Mutations at the interface of an antibody Fv with a YdhG-like protein

A loop phenylalanine was the most distinctive residue of the site on the target, a YdhG-like domain-containing protein from Paracoccaceae. Both the heavy chain (HC) and light chain (LC) of the starting Fv packed around it and hydrogen-bonded to its backbone. All structures and outcomes here were computed, and none was tested experimentally.

Target sequence: MRDAFMTFAHAEYPGGLTTRATSKGFIAHDLRIEKGDTWYFSAVLNQEWVLFYFRKPAFRDKLLDGKALRAAFPQARVTPKQELALRVTDGAMARAVIAQIRAPQDTAR

Starting design: VH: QVQLVQSGAEVKKPGASVKVSCKAFGYTENLLGAHWVRQAPGQGLEWVGWIHPNFGDTNYAQKFQGRVTMTRDTSISTAYMELSRLRSDDTAVYYCARAIEDQRSSAIWGQGTMVTVSS VL: DIQMTQSPSSVSASVGDRVTIACRASESIKDLLNWYQQRPGKAPQLLIYAADVLESGVPSRFSGSGSGTDFTLTINSLQPEDFATYYCQQVDSSPLTFGGGTKLEIK

Modelled complex:
């Protein structure tokens, strides 16, 4: 799982997405994947896995195809805030998750 | 279900130290950081600090730097907070709370430990 | 440090009333705000996390709203068991500061 976290941390994300590591919030060891003020994803480090969190803005702004994502990762869980969470155990799985992420779509025509 | 059980009340003299424990029972694999919060009699809640029980790194509020040490024993799912050089204004109930990984800021709280510092 | 300003500091209300409690952060904390209920002599209990998500087992008369800096806890149709002190807490950045509390008293 350390390999998974480092894979998320060092990846190049499309469309100007950037990563910000935080150890000061309520959930420590959180890698936030953002563009501007919009927080799209988190990679939360745990002992045996990384919890990868797909936030609502990612679906709204079409960084993900929810149907394709659930087909690729049927084990992903719906959270109480109506988002998706996936336990990621190795670097290959982390790369497969990153491959699902598209650039945020410019909603201006 | 998860339950947090804290150690019993303590009475201490000024200058002494106290160590409070917080043991998790039940399904603990989705628990993350252990936070410590205190409440002096008749007062509000005050964050003391945090430890990650799996990795051991810590973050303390500035007013407690140098006096507080947070540790853990992962083999018994227990977090500890030790406060040294106690003063009468450290008299408070000390709570532990554990973050839940897939509910972002949701937490489970312990029952509290009263620490009384008097001469 | 992020300051949390909670208002009012106390409120007197009757059973059945609608009560609104405000919490303001000194800078944006996104939706990373918790609300707690504390009955006398008891530990705080989480009511709402992530600004608007009810904790399991919390009655639907409780609701939370807001994002950024301005947040609200609302209790619809106040019940006798709701007389307690309520705290907000920002959970975006350490130190994870609390509001000063709102004591809800029976009129």
């Amino acid at each position: 799982m350390r390999d998974a976290f480092m894979t998320f941390a060092h990846a190049e994300y499309p469309g100007g997405l950037t990563t910000r590591a935080t150890s000061k919030g309520f959930i420590a060891h959180d890698l936030r994947i953002e563009k501007g003020d919009t927080w799209y994803f988190s990679a939360v480090l745990n002992q045996e896995w990384v919890l990868f969190y797909f936030r609502k803005p990612a679906f709204r702004d079409k960084l993900l195809d929810g149907k394709a994502l659930r087909a690729a990762f049927p084990q992903a869980r719906v959270t109480p805030k109506q988002e998706l969470a996936l336990r990621v155990t190795d670097g290959a799985m982390a790369r497969a998750v990153i491959a699902q992420i598209r650039a945020p779509q410019d909603t201006a025509r | 279900q998860v339950q947090l059980v804290q150690s019993g009340a303590e009475v201490k003299k000024p200058g002494a130290s106290v160590k409070v424990s917080c043991k998790a029972f039940g399904y603990t694999e989705n628990l993350l950081g252990a936070h410590w919060v205190r409440q002096a009699p008749g007062q509000g809640l005050e964050w003391v600090g945090w430890i990650h029980p799996n990795f051991g790194d810590t973050n303390y509020a500035q007013k407690f730097q140098g006096r507080v040490t947070m540790t853990r024993d992962t083999s018994i799912s227990t977090a500890y907070m030790e406060l040294s050089r106690l003063r009468s204004d450290d008299t408070a109930v000390y709570y532990c709370a554990r973050a839940i990984e897939d509910q972002r800021s949701s937490a489970i709280w312990g029952q509290g430990t009263m620490v009384t510092v008097s001469s | 440090d992020i300051q949390m300003t909670q208002s009012p500091s106390s409120v007197s209300a009757s059973v059945g009333d609608r009560v609104t409690i405000a919490c303001r952060a000194s800078e944006s904390i996104k939706d990373l705000l918790n609300w707690y209920q504390q009955r006398p002599g008891k530990a705080p209990q989480l009511l709402i996390y992530a600004a608007d998500v009810l904790e399991s087992g919390v009655p639907s008369r409780f609701s939370g709203s807001g994002s950024g800096t301005d947040f609200t806890l609302t209790i619809n149709s106040l019940q006798p068991e709701d007389f307690a002190t309520y705290y907000c807490q920002q959970v975006d950045s350490s130190p994870l500061t609390f509001g000063g509390g709102t004591k809800l008293e029976i009129k």

Numbering is sequential along each chain, and residues without an HC or LC label belong to the target. Each mutant was made from, and compared with, the working design, the best one so far.

HC L32->P + HC H35->V came out behind the starting design in the prediction. The leucine had touched I27 and N46, while the histidine had packed against F26 and hydrogen-bonded to its backbone, a bond valine's side chain cannot make. The mutant could not be placed reliably, leaving each mutation's share unknown.

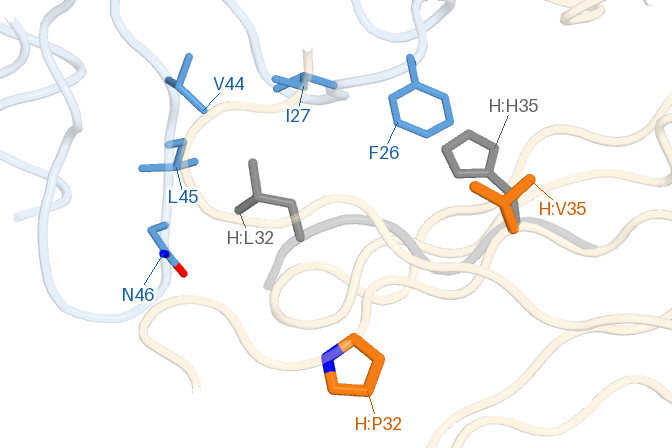
HC L32->P + HC H35->V overlaid on the earlier pose, with old side chains gray, new ones orange and target residues, including F26, I27 and N46, blue. The close-ups each come from a single predicted structure, whose polar contacts are dashed; some don't hold up in repeat predictions, and the text doesn't count them.

With LC Y49->K, predicted affinity fell sharply. This framework tyrosine had only grazed P80, and the mutant had no dependable pose, so contacts did not explain the loss. Repulsion from nearby K81 was one possibility.

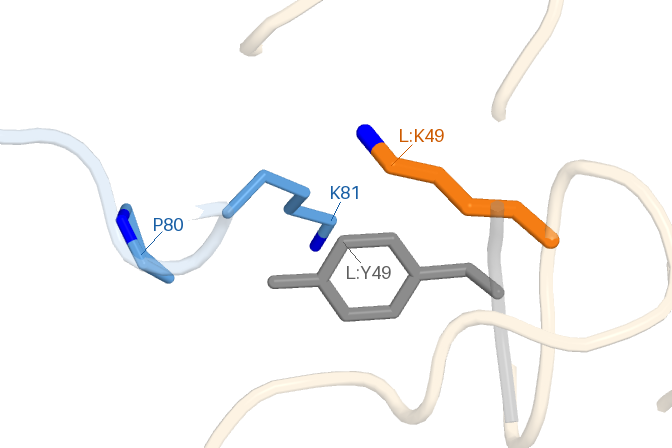
LC Y49->K beside target P80 and K81.

HC G33->N + HC E101->D came out ahead in the prediction and became the working design. Where glycine had made no lasting contact, asparagine hydrogen-bonded to the backbone of F26 and A28 and rested against I27. The shorter HC D101 kept the hydrogen bonds to N46 and W49 and the contact with L51, but gave up packing against W49 and the R87 salt bridge. HC W50 also gained a bond to the G25 backbone. The new backbone bonds plausibly outweighed the losses, although neither mutation was tried alone.

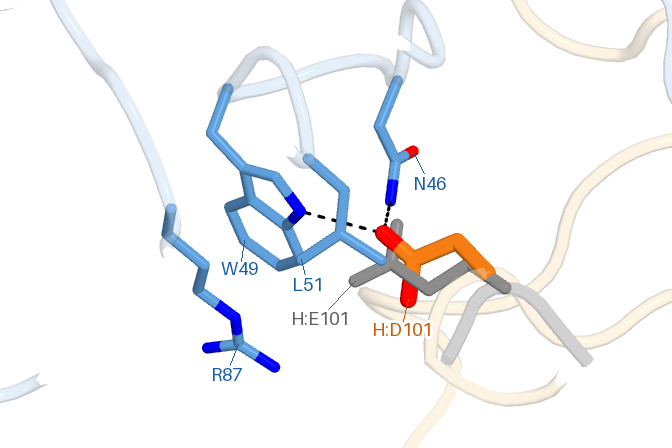
HC E101->D among target N46, W49, L51 and R87.

Predicted affinity rose with HC W50->Y + LC S93->R, and both were carried forward. Tyrosine preserved the packing against A28 and hydrogen-bonded to the backbone of S23 instead of G25. The arginine, like the serine, merely brushed K24 and G25. The visible change was thus at HC position 50, but the gain could not be assigned to it alone.

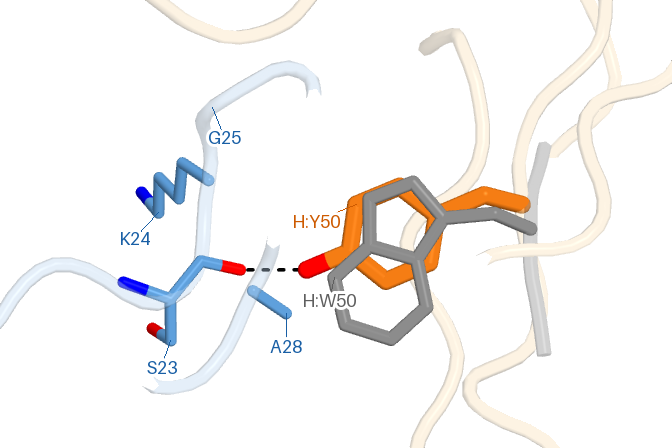
HC W50->Y near target S23, G25 and A28.

HC N59->Y + LC D31->H came out far behind in the prediction. The asparagine had lain at the fringe of S23 and K24, whereas the aspartate had formed a salt bridge with K81. Losing that charge pair may have mattered, but no trustworthy pose emerged.

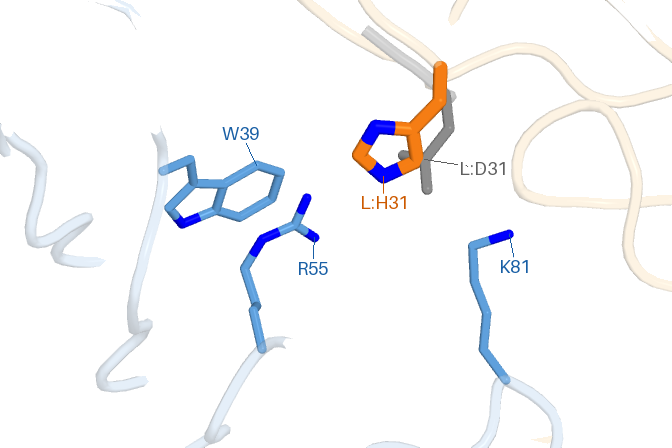
LC D31->H overlaid on the earlier pose, with target W39, R55 and K81.

For HC N33->R + LC L96->F, predicted affinity fell steeply. The asparagine had bonded to the F26 and A28 backbone, and the leucine had lain against G25 and F26. Larger side chains could have crowded this loop, though the mutant's placement was too uncertain to tell.

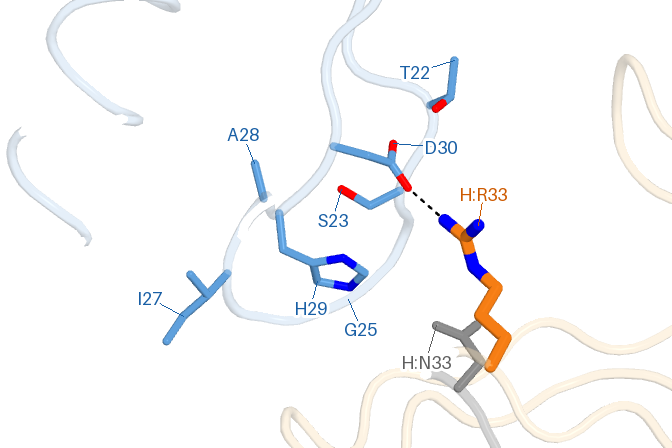
HC N33->R near target S23, G25, I27 and A28.

HC D101->L + LC V53->Q brought a large fall in predicted affinity. The Fv adopted a different pose, with leucine against W39 and V44, and the glutamine lost valine's contact with K81. Leucine cannot reproduce aspartate's hydrogen bonds to N46 and W49, which may have helped orient the Fv.

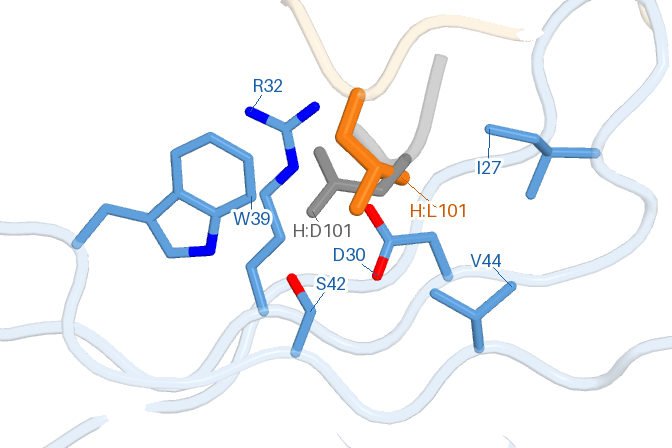
HC D101->L with the old binder overlaid on the new pose, near target I27, W39 and V44.

HC N33->T + LC L96->D came out behind in the prediction. Threonine retained the backbone bonds but not the packing against I27 and A28. Aspartate still touched F26 but no longer G25, and HC S105 lost its F26 contact. A new hydrogen bond from HC N30 to R87 and a salt bridge from HC R104 to D30 apparently did not offset looser packing and a charge beside the phenyl ring.

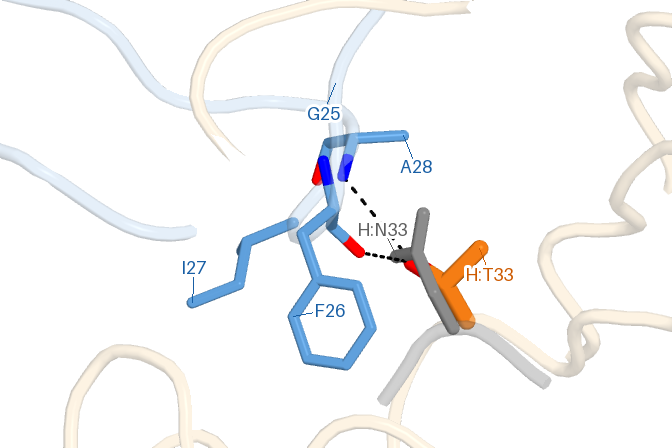
HC N33->T beside target G25, F26, I27 and A28.

Predicted affinity fell markedly with HC F55->H. Phenylalanine had rested against R2, H29 and L45. Histidine lost the R2 contact, and elsewhere the salt bridge from HC D102 to R77 disappeared. This patch seemed to prefer the more hydrophobic ring.

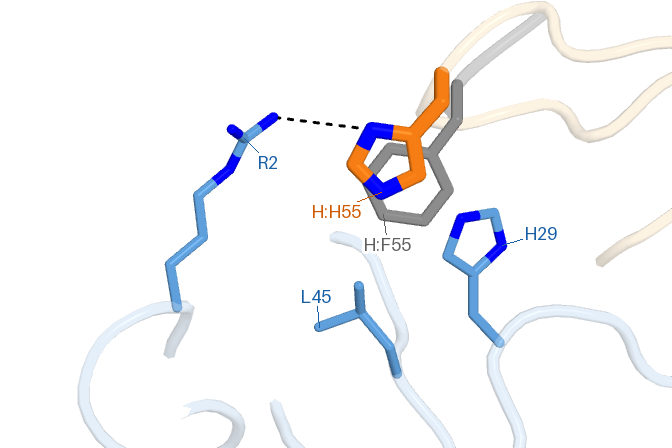
HC F55->H with target R2, H29 and L45.

HC H35->Y left the mutant behind in the prediction. Tyrosine still packed against F26 but lacked histidine's bond to its backbone. HC N33 also lost packing against I27 and A28, as did HC E29 against W49, suggesting that the bigger ring disturbed the surrounding fit.

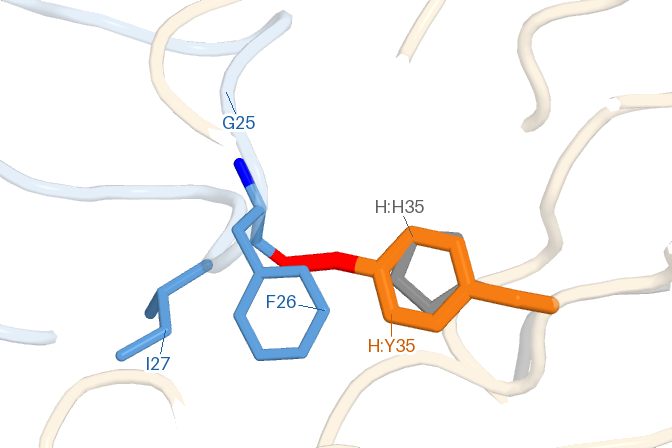
HC H35->Y beside target G25, F26 and I27.

HC Y50->K came out far behind in the prediction. Lysine kept the S23 backbone bond and added one to G25, but lost the packing against A28. HC N33 lost its F26 bond and A28 packing, and HC E29 its W49 contact. Since both tryptophan and tyrosine had covered A28, an aromatic ring appeared more valuable here than extra hydrogen bonding.

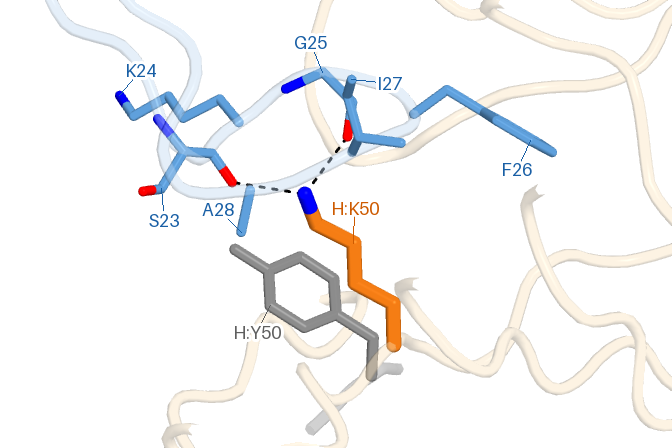
HC Y50->K near target S23, G25, F26 and A28.

With LC K30->H, predicted affinity rose, and this mutant became the working design. Lysine had held a positive charge near R20 and R32, whereas the largely neutral histidine settled against W39. Relief of repulsion and the new ring contact probably both helped.

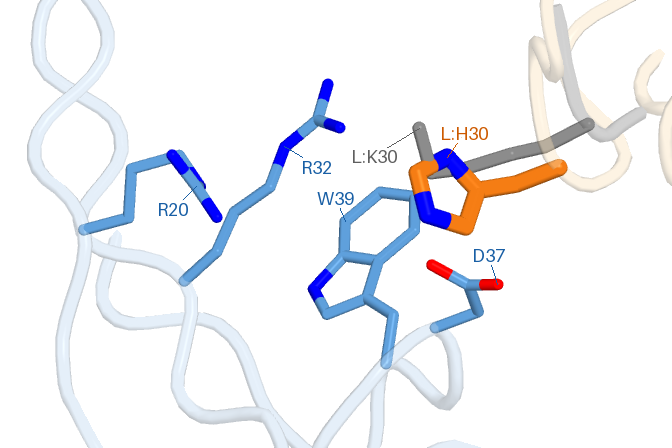
LC K30->H among target R20, R32, D37 and W39.

LC D31->Q made predicted affinity fall sharply. Aspartate had formed salt bridges with R55 and K81, while neutral glutamine found no stable partner. LC A50 lost its bond to K81, LC V53 its packing against P80, and HC D57 its packing against H29. New backbone bonds from HC D101 and HC D102 to Y53, and contact between HC R104 and W39, did not compensate. The negative charge therefore seemed to anchor this side of the interface.

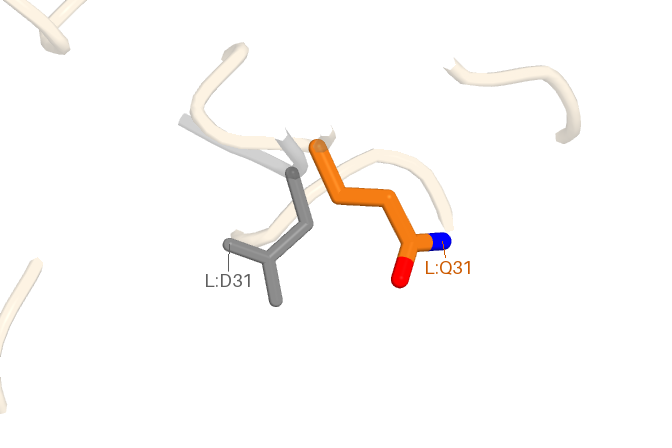
LC D31->Q with the old binder overlaid on the new pose and no target residue near enough to draw.

HC R104->K came out about level in the prediction and was not kept. Lysine preserved the E83 salt bridge and packing against Y53 and K81. It no longer packed against R55, though it stayed near that like charge. Either long, basic side chain appeared adequate.

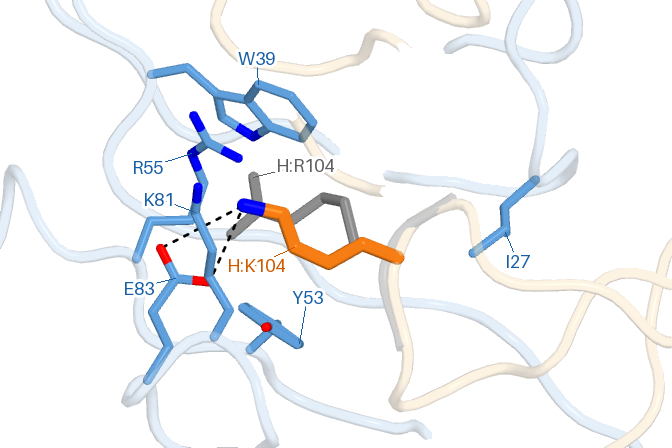
HC R104->K with target Y53, R55, K81 and E83.

Predicted affinity fell steeply with HC L32->Y + HC N33->R. Tyrosine lost leucine's contact with I27, and arginine only skimmed S23 and H29 in place of asparagine's bonds to F26 and A28. HC E29 also let go of N46 and W49, and HC Y50 of A28. Arginine was probably too long for this position, although it was never tried alone.

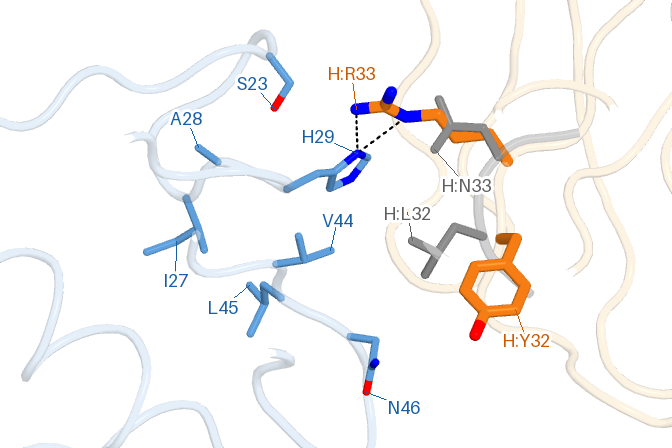
HC L32->Y + HC N33->R near target S23, I27, A28 and H29.

HC D57->E + LC D31->F came out far behind in the prediction. HC D57 had hydrogen-bonded to and packed against H29, and LC D31 had paired with R55 and K81. No reliable pose was found. Every mutant lacking LC D31 fared poorly, so its loss could have sufficed, leaving the glutamate's effect unknown.

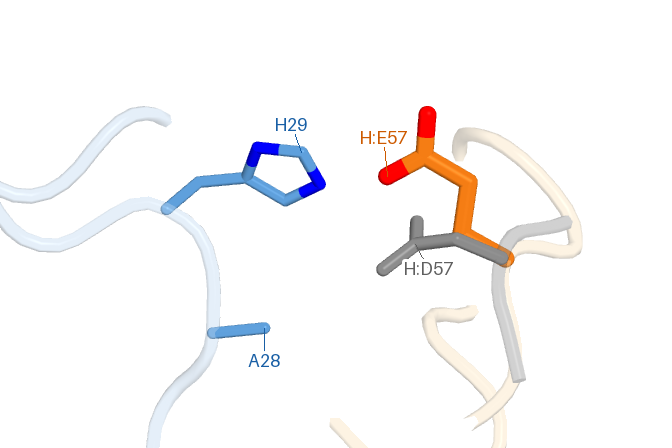
HC D57->E overlaid on the earlier pose, with target A28 and H29.

The best design overall carried HC G33->N + HC W50->Y + HC E101->D + LC K30->H + LC S93->R. It came out far ahead of the starting design in the prediction, with an interface modelled at moderate confidence.

Final design: VH: QVQLVQSGAEVKKPGASVKVSCKAFGYTENLLNAHWVRQAPGQGLEWVGYIHPNFGDTNYAQKFQGRVTMTRDTSISTAYMELSRLRSDDTAVYYCARAIDDQRSSAIWGQGTMVTVSS VL: DIQMTQSPSSVSASVGDRVTIACRASESIHDLLNWYQQRPGKAPQLLIYAADVLESGVPSRFSGSGSGTDFTLTINSLQPEDFATYYCQQVDRSPLTFGGGTKLEIK

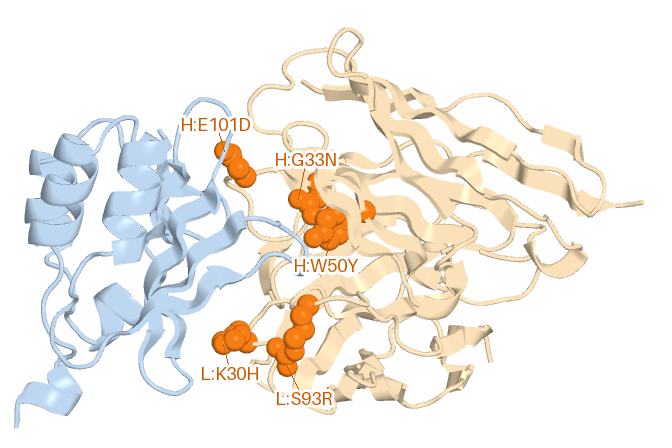
The final complex, with the target pale blue, the binder pale orange and side chains that differ from the start as orange spheres.

The predictions favored a binder that enclosed target F26 and hydrogen-bonded to the backbone of its loop, using compact polar side chains at HC N33 and HC H35, an aromatic ring at HC Y50 and an aliphatic contact at LC L96. Around this core, they favored a hydrophobic ring at HC F55 against H29 and L45, a hydrogen-bond acceptor at HC D101 for N46 and W49, and an acid at LC D31 for R55 and K81. A largely neutral ring suited LC position 30 beside W39, and either arginine or lysine served at HC position 104 opposite E83. They disfavored lysine at LC positions 30 and 49 or HC position 50, removal of the LC D31 charge and, less certainly because most such mutations came in pairs, oversized or charged side chains against the F26 loop.